# Nanobody mutations against ribonuclease VapC

The target was ribonuclease VapC from Hyphomicrobiales: MSELVVDASVATCWFVREAATEKANGLIAATANLVAPSLMLAELANTLWKKTRRGEIRADLAEAGLREIRRFVPLIVELPDLIPPALALAQELGHPVYDCVYLALARRRGAPFVTLDRVLTARLAGTRYASDTVLLDDWKGH

The starting nanobody, numbered sequentially along its chain, was: DVQLQASGGGSVQAGGSLRLSCVASQNISRFIALGWYRQVPGSQRERVALIGFINNDIAGSVEGRFTISRDNAKNSIYLQMNNLKPEDSAVYYCRAKYGSDYWGQGTQVTVSS

In silico complex, binder last:
């Protein structure tokens, strides 16, 4: 079975109407299983909290989104084993560790990291890691 | 072991309407990827509609004509198909995902000019 790694920016699109929501729904409909590091849950919570403060989502819907996320992303991988390889990637790439956690997971699982992060994707272009990420807009799967 | 039973297909003239039903053997409130797909012989199945958390996802070719809904009390999802066209003729399948993918056996829709 194929897998796709997703981050909080993609997951947010399922719970708050964003420009990318239709493409993000394509990931739910895909045959691939969705995977994320446990860090994604904290990042999603923080993003939903910020959007609540700005009036973009009600607090009860933000709470419901966190309850529902594990139905959408059933495989949550614990951080401790991801941190050493994430630090090594961060040092090699000159890029923050938090983003490299997702890249480390993608490499460990042999699964593309589907993201809205154009800066990271551009950073990886031309490196041996280029195939480990794909922008959500460019993802062609079912 | 989830079983999905699709029904409601049939023959209609172009411009007509049909309502497809899919009944699950278990509670559907925990399922994701609840939706409808269709297939013409010799082609791959294509997604028609998907139940979303906030908004449903409807394929562009049927947007404005088809509506998807759910009734958790009846363990059912529905596809309301209005203004049917001959190109909508296909076998329609419902799908649900809960760890594994579950597919209904399909219901034939035939739209005559």
């Amino acid at each position: 079975m194929s897998e796709l790694v997703v981050d909080a920016s993609v997951a947010t699109c399922w719970f708050v109407r964003e420009a990318a929501t239709e493409k993000a729904n394509g990931l739910i409909a895909a045959t691939a299983n969705l995977v994320a590091p446990s860090l994604m849950l904290a990042e999603l919570a923080n993003t939903l909290w910020k959007k609540t403060r700005r009036g973009e989502i009600r607090a009860d819907l933000a709470e419901a989104g966190l309850r529902e996320i594990r139905r959408f992303v059933p495989l949550i991988v614990e951080l401790p084993d991801l941190i050493p390889p994430a630090l090594a990637l961060a040092q090699e790439l000159g890029h923050p560790v938090y983003d490299c956690v997702y890249l480390a997971l993608a490499r460990r699982r042999g699964a593309p990291f589907v993201t809205l992060d154009r800066v990271l994707t551009a950073r990886l272009a031309g490196t041996r890691y280029a195939s480990d990420t794909v922008l959500l807009d460019d993802w062609k799967g079912h | 072991d989830v079983q999905l039973q699709a029904s409601g297909g049939g023959s209609v003239q172009a411009g007509g309407s049909l309502r497809l039903s899919c009944v699950a053997s278990q509670n559907i409130s925990r399922f994701i990827a609840l939706g409808w797909y269709r297939q013409v012989p010799g082609s791959q199945r294509e997604r028609v509609a998907l139940i979303g958390f906030i908004n449903n996802d409807i394929a562009g070719s049927v947007e404005g004509r088809f509506t998807i809904s759910r009734d958790n009390a009846k363990n059912s999802i529905y596809l309301q198909m209005n203004n049917l066209k001959p190109e909508d003729s296909a076998v329609y399948y419902c799908r649900a995902k809960y760890g594994s993918d579950y597919w209904g056996q399909g219901t034939q829709v035939t739209v005559s000019s």

All structures and binding outcomes described here were computed, and none was measured.

Design 1. When the binder acquired G52V, its complex with the target was predicted to be far more stable. Glycine 52, in CDR2, had made no lasting contact, whereas valine lay against the target's W14, N25, I28 and F72. A compact, branched hydrocarbon side chain probably filled space that glycine had left empty on this largely nonpolar surface. The surrounding loop adjusted as well: binder N55 formed a hydrogen bond to the backbone of target W14 and met T21, and the backbone of binder N56 bonded to target R17. These gains apparently outweighed the loss of the binder's S29 backbone bond to target R71, its F53 contact with E68 and its I54 contact with F15. The G52V variant became the running best.

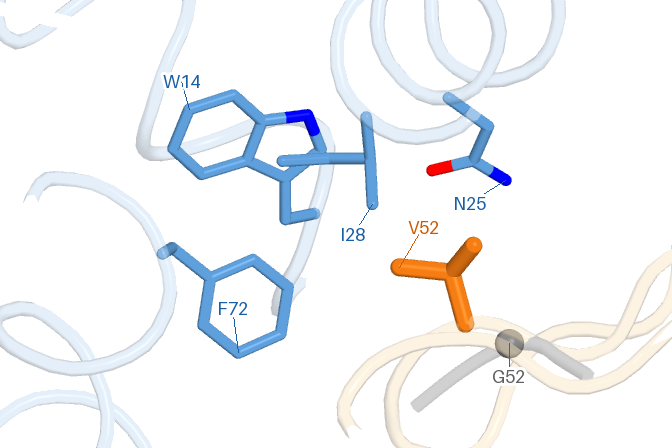
G52V with target W14, N25, I28 and F72, showing the old side chain in gray, the new one in orange and the target's residues in blue. In every panel, a dashed line is a polar contact in that particular model; the description keeps to bonds found in a majority of the models.

Design 2. For the variant carrying R95T and Y98F, both in CDR3, predicted binding deteriorated. Binder R95 had rested against target A29 and donated a hydrogen bond to its backbone, and the much shorter threonine kept neither interaction. At position 98, tyrosine and phenylalanine alike only grazed target R71. The loss of arginine's reach was the likelier cause, although the pairing prevented a firm assignment. Neither mutation was kept.

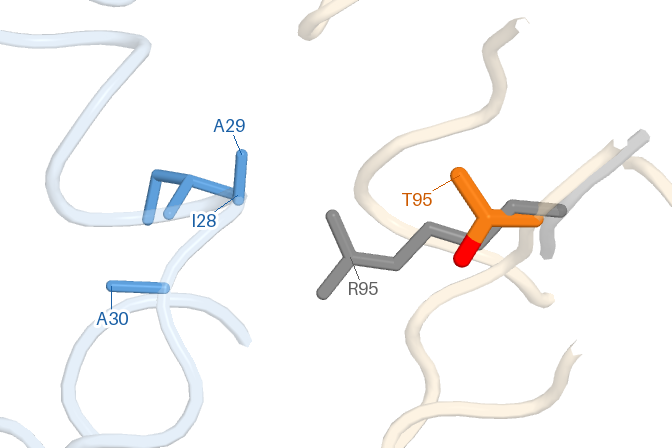
R95T with target I28, A29 and A30.

Design 3. The next mutation, I54V, tended to leave modelled binding alone. Isoleucine at this CDR2 position had only brushed target L61, and valine, one carbon smaller, made no persistent contact. So marginal an interaction evidently contributed little. The running best retained I54.

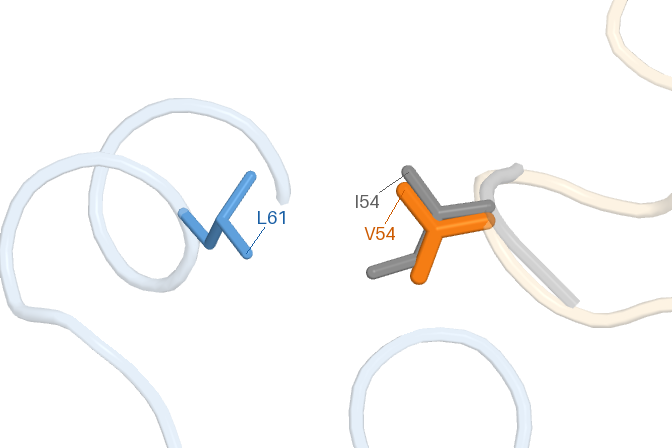
I54V with target L61.

Design 4. D57F, also in CDR2, greatly impaired predicted binding to the target. The binder's aspartate had formed a salt bridge with target R17 and a hydrogen bond with N25, while lying against the like-charged E22. Phenylalanine removed that repulsion and still touched E22, but it could form neither polar interaction. Elsewhere, binder N55 lost contact with target R17, and binder R95 gained a bond to the backbone of target I28. The result suggested that a nonpolar ring was a poor partner for this cluster of charged and polar groups, and the mutation was dropped.

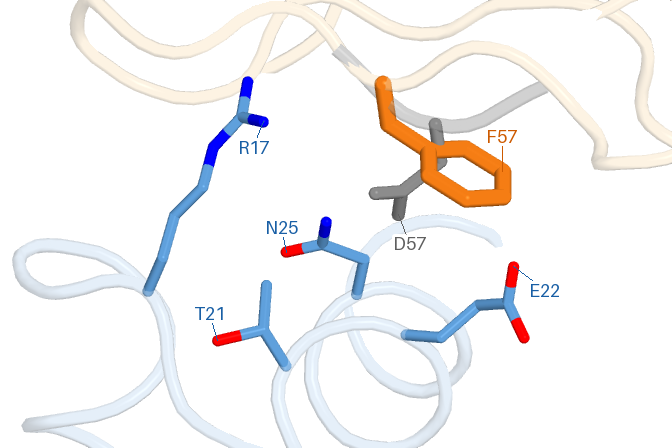
D57F with target R17, T21, E22 and N25.

Design 5. With A33L added to the binder, the modelled complex became more stable. Alanine at this CDR1 position had scarcely reached target I28, but leucine settled against both I28 and A29, plausibly burying more of their nonpolar helical surface. Binder K97 also gained a hydrogen bond to the backbone of target I28. Some contacts were given up in exchange, as binder L50 left target N25 and binder V52 left I28. A33L joined G52V in the running best.

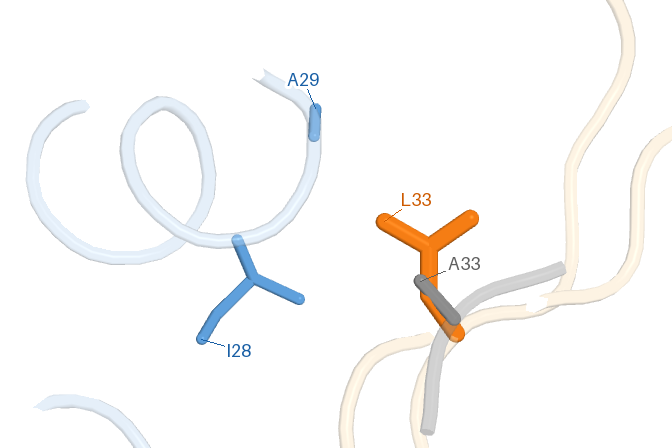
A33L with target I28 and A29.

Design 6. For the I58R variant, binding was expected to weaken. Isoleucine 58, in CDR2, had been in only glancing contact with target E22, and arginine formed no salt bridge with that glutamate, nor any other lasting contact. The visible loss came at binder N55, which gave up its bond to the backbone of target W14 and its contacts with R17 and T21. The arginine may therefore have acted indirectly, by disturbing how the loop sat on the target. It was not carried forward.

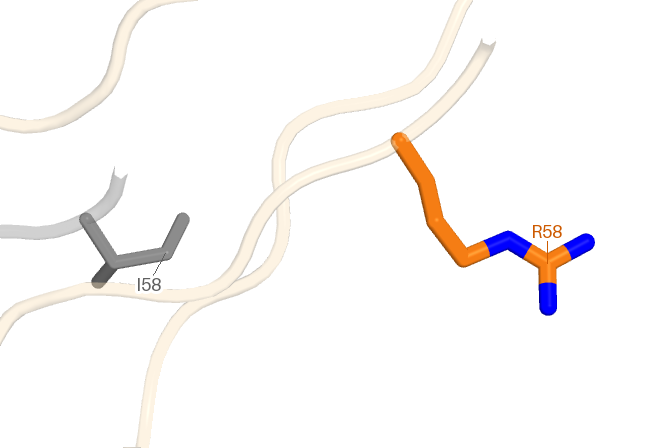
I58R, with the old binder superimposed on the new pose and no target residue near enough to be drawn.

Design 7. The combination of D57Q in CDR2 and Y98D in CDR3 improved computed binding. Glutamine 57 gave up the salt bridge with target R17 but preserved the contact with E22 and the hydrogen bond to N25. As a neutral amide, it could remain a polar partner without placing a negative charge beside E22. At position 98, tyrosine had by this stage been resting against target R71, and aspartate made only slight contact there, although its charge might have complemented the arginine from a distance. Either mutation, or both, could have supplied the gain. Both entered the running best, alongside G52V and A33L.

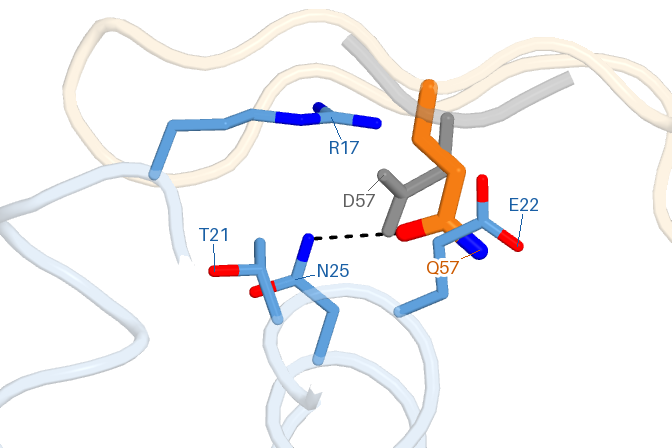
D57Q with target R17, T21, E22 and N25.

Design 8. R30S, in CDR1, did not appreciably move predicted binding to the target. Binder R30 had bonded to target R71 through its own backbone, and serine made the same hydrogen bond. Because a main-chain interaction can survive a change of side chain, the length and charge of the arginine appeared dispensable. With no advantage to the exchange, the running best kept R30.

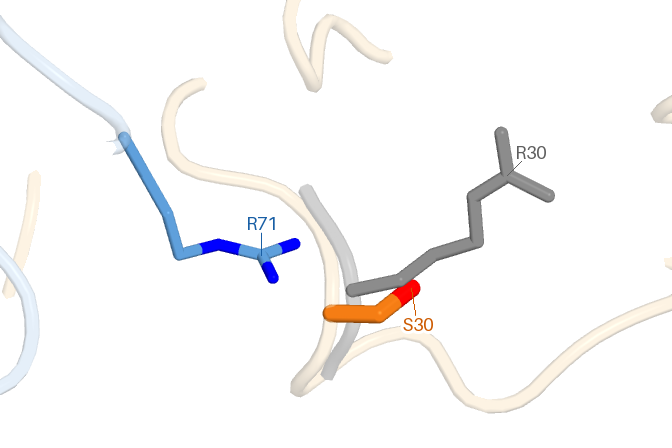
R30S with target R71.

Design 9. When the binder acquired S100G, the complex was predicted to be about as stable as before. Neither serine nor glycine at this CDR3 position engaged the target in a sustained way. Removing the small polar side chain thus broke no interaction across the interface, and any added backbone flexibility had no evident effect. The mutation was not adopted.

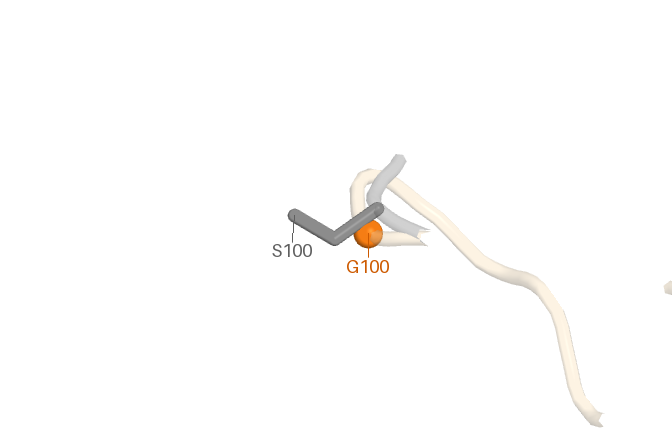
S100G, with no target residue near enough to be drawn.

Design 10. For the S29N variant, modelled binding persisted essentially unchanged. Binder S29, in CDR1, had no regular partner in the running best, and the somewhat longer asparagine merely skimmed target R71. Its amide was capable of hydrogen bonding but established no such bond with the target, which was consistent with a peripheral position. S29 was retained.

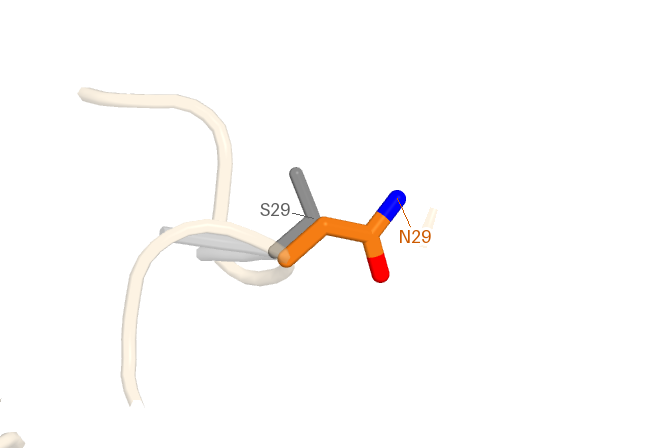
S29N, with no target residue close enough to appear.

Design 11. The mutation L33I tended to worsen predicted binding. Both side chains lay against target I28 and A29, so the contacts alone did not explain the difference. The residues are isomers, but isoleucine branches at the carbon next to the backbone, whereas leucine branches one carbon farther out. Since leucine had also outperformed alanine, the site seemed to select for shape as well as nonpolar bulk. The running best kept L33.

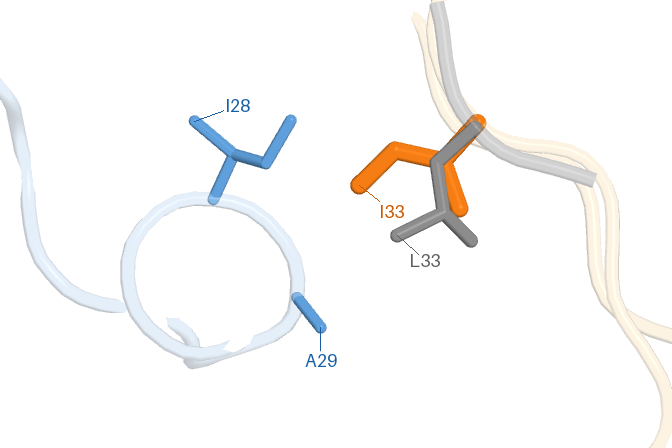
L33I with target I28 and A29.

Design 12. I32E, in CDR1, severely impaired computed binding to the target. The binder's isoleucine had spanned target I28, R71 and F72, and glutamate retained only the contact with F72. Despite its opposite charge, it formed no salt bridge with R71. The probable cost was twofold: hydrophobic contact was lost, and a carboxylate, which is costly to strip of water, was placed against an aromatic ring. A new contact between binder V52 and target W14 did not compensate, and the mutation was discarded.

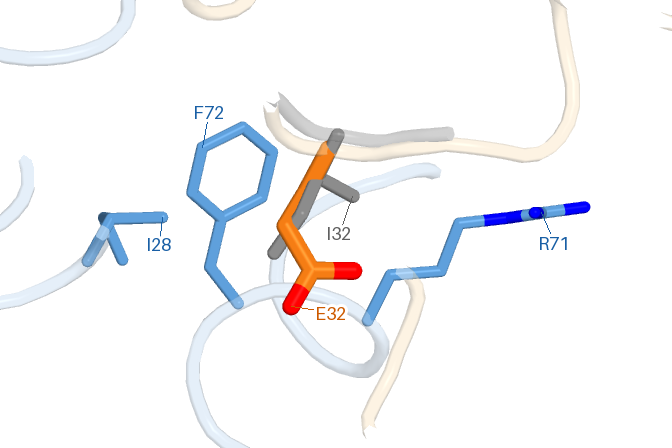
I32E with target I28, R71 and F72.

Design 13. With I58Y in the binder, the modelled stability of the complex stayed about the same. Neither isoleucine nor tyrosine made a durable contact with the target. The tolerance of a large aromatic residue suggested that size alone had not been the difficulty with I58R, and that arginine's charge or conformational preferences might have mattered more. I58 remained in the running best.

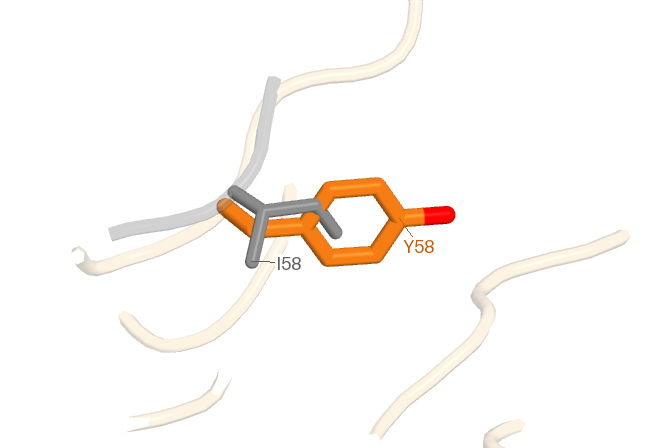
I58Y, with no target residue near enough to be drawn.

Design 14. For the Q57F variant, predicted binding declined. Glutamine had lain against target E22 and hydrogen-bonded to N25, while phenylalanine made only faint contact with R17, E22 and N25. Binder N55 also lost its bond to the backbone of target W14. Phenylalanine had now fared worse than both aspartate and glutamine, each of which bonded to N25, and this supported the inference that position 57 needed a hydrogen-bonding side chain. Q57 was kept.

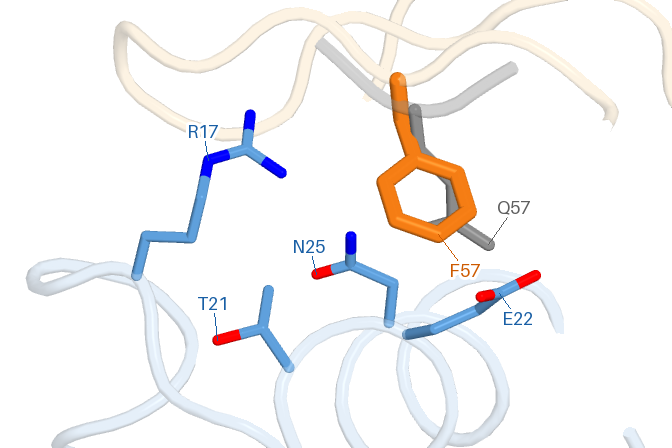
Q57F with target R17, T21, E22 and N25.

Design 15. The adjacent CDR1 mutations R30W and F31W together worsened modelled binding by a wide margin. The backbone hydrogen bond from binder position 30 to target R71 disappeared, leaving W30 in tenuous contact with E68 and R71. Binder F31 had only grazed R71, and W31 had no consistent partner. Binder D98 gained a close contact and a salt bridge with R71, but these did not rescue the design. Serine had earlier preserved the backbone bond, so the bulky indole rings may have shifted the loop out of position. The effect could not be assigned to either tryptophan alone, and neither was retained.

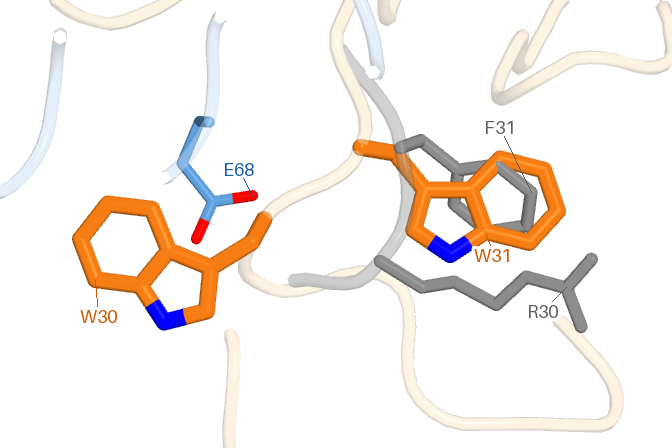
R30W and F31W with target E68, the old binder being superimposed on the new pose.

Design 16. F53L, in CDR2, sharply reduced predicted binding to the target. The binder's phenylalanine had covered target F15, A64 and G65. Leucine still met F15 and picked up F72, but it lost A64 and G65. Alanine and glycine leave a shallow, open patch on a helix, which a broad, flat ring probably covered better than a smaller branched side chain could. Hydrophobicity alone was apparently insufficient, and the running best kept F53.

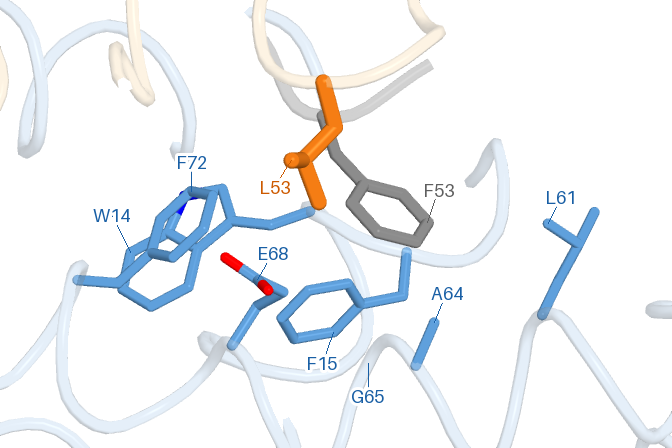
F53L with target W14, F15, L61, A64, G65, E68 and F72.

Design 17. When the binder acquired both Q57N in CDR2 and K97M in CDR3, the complex was predicted to be far less stable. Asparagine 57 kept the contact with target E22 and the hydrogen bond to N25, and it added a bond to the E22 backbone and closer packing with N25. Binder F53 also gained contact with target W14. Binder K97, however, had donated hydrogen bonds to the backbone of target I28 and A30, where a helix gives way to a loop, and methionine could only rest against I28. Backbone carbonyls at the end of a helix are good partners for an ammonium group, so the loss of lysine was the more plausible cause, though it was not tested alone. Both mutations were dropped.

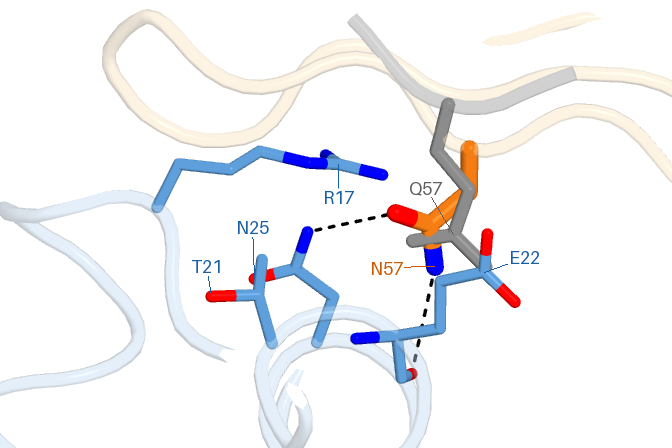
Q57N with target R17, T21, E22 and N25.

Design 18. For the I32F variant, computed binding deteriorated. Phenylalanine touched the same target residues as isoleucine, namely I28, R71 and F72, and binder V52 regained contact with I28. No lost contact accounted for the decline, although the larger, rigid ring may have fitted the space less well. Taken with I32E, the result suggested that the site preferred an aliphatic side chain of moderate size. I32 was retained.

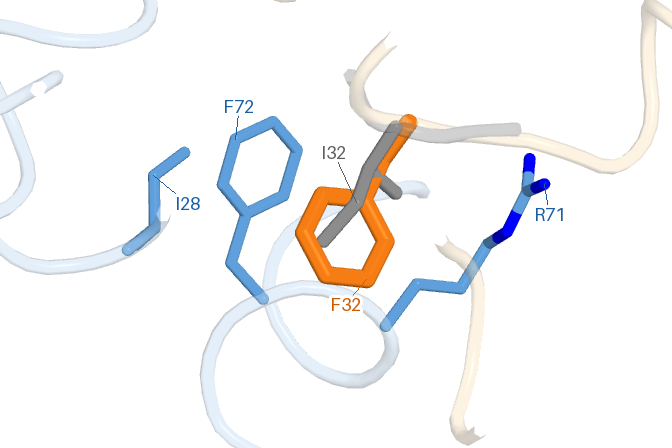
I32F with target I28, R71 and F72.

The best design overall was design 7, which carried A33L, G52V, D57Q and Y98D. It was predicted to bind far better than the starting nanobody, and its interface was modelled with confidence.

Its sequence was: DVQLQASGGGSVQAGGSLRLSCVASQNISRFILLGWYRQVPGSQRERVALIVFINNQIAGSVEGRFTISRDNAKNSIYLQMNNLKPEDSAVYYCRAKDGSDYWGQGTQVTVSS

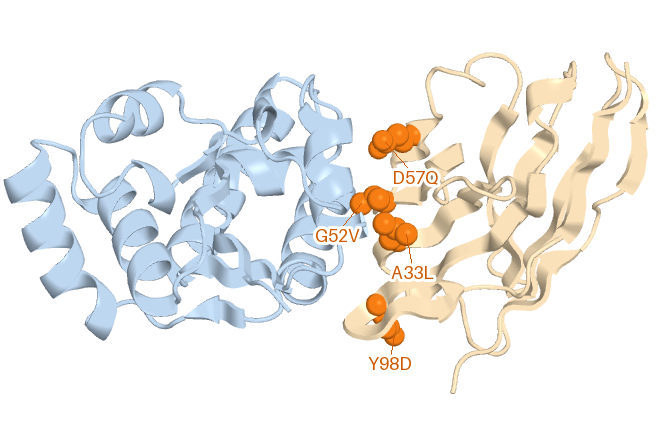
The whole final complex, with the target in pale blue, the binder in pale orange and the side chains that differ from the start as orange spheres.

The predictions favored a nonpolar center with closely matched shapes. On the binder, this meant isoleucine at position 32 against target I28, R71 and F72, leucine at 33 against I28 and A29, valine at 52 against N25 and F72, and phenylalanine at 53 across F15, A64 and G65. The largest predicted gain came from replacing glycine with valine at position 52.

Around that center, the predictions favored hydrogen-bonding groups. Position 57 suited a polar side chain able to bond to target N25, with neutral glutamine beside E22 in the best design, although its benefit was never separated from that of Y98D. The long, basic side chains of binder R95 and K97 reached the target backbone from I28 to A30, and the paired mutations that removed either one fared worse. Binder N55 bonded to the backbone of target W14, while the binder's own backbone at positions 56 and 30 engaged target R17 and R71, respectively.

The substitutions the predictions disfavored were glutamate or phenylalanine at binder position 32, isoleucine at 33, leucine at 53, phenylalanine at 57, arginine at 58, and tryptophans at 30 and 31 together. The modest changes tried at positions 29, 54 and 100, like serine at 30 and tyrosine at 58, were tolerated but offered no predicted gain.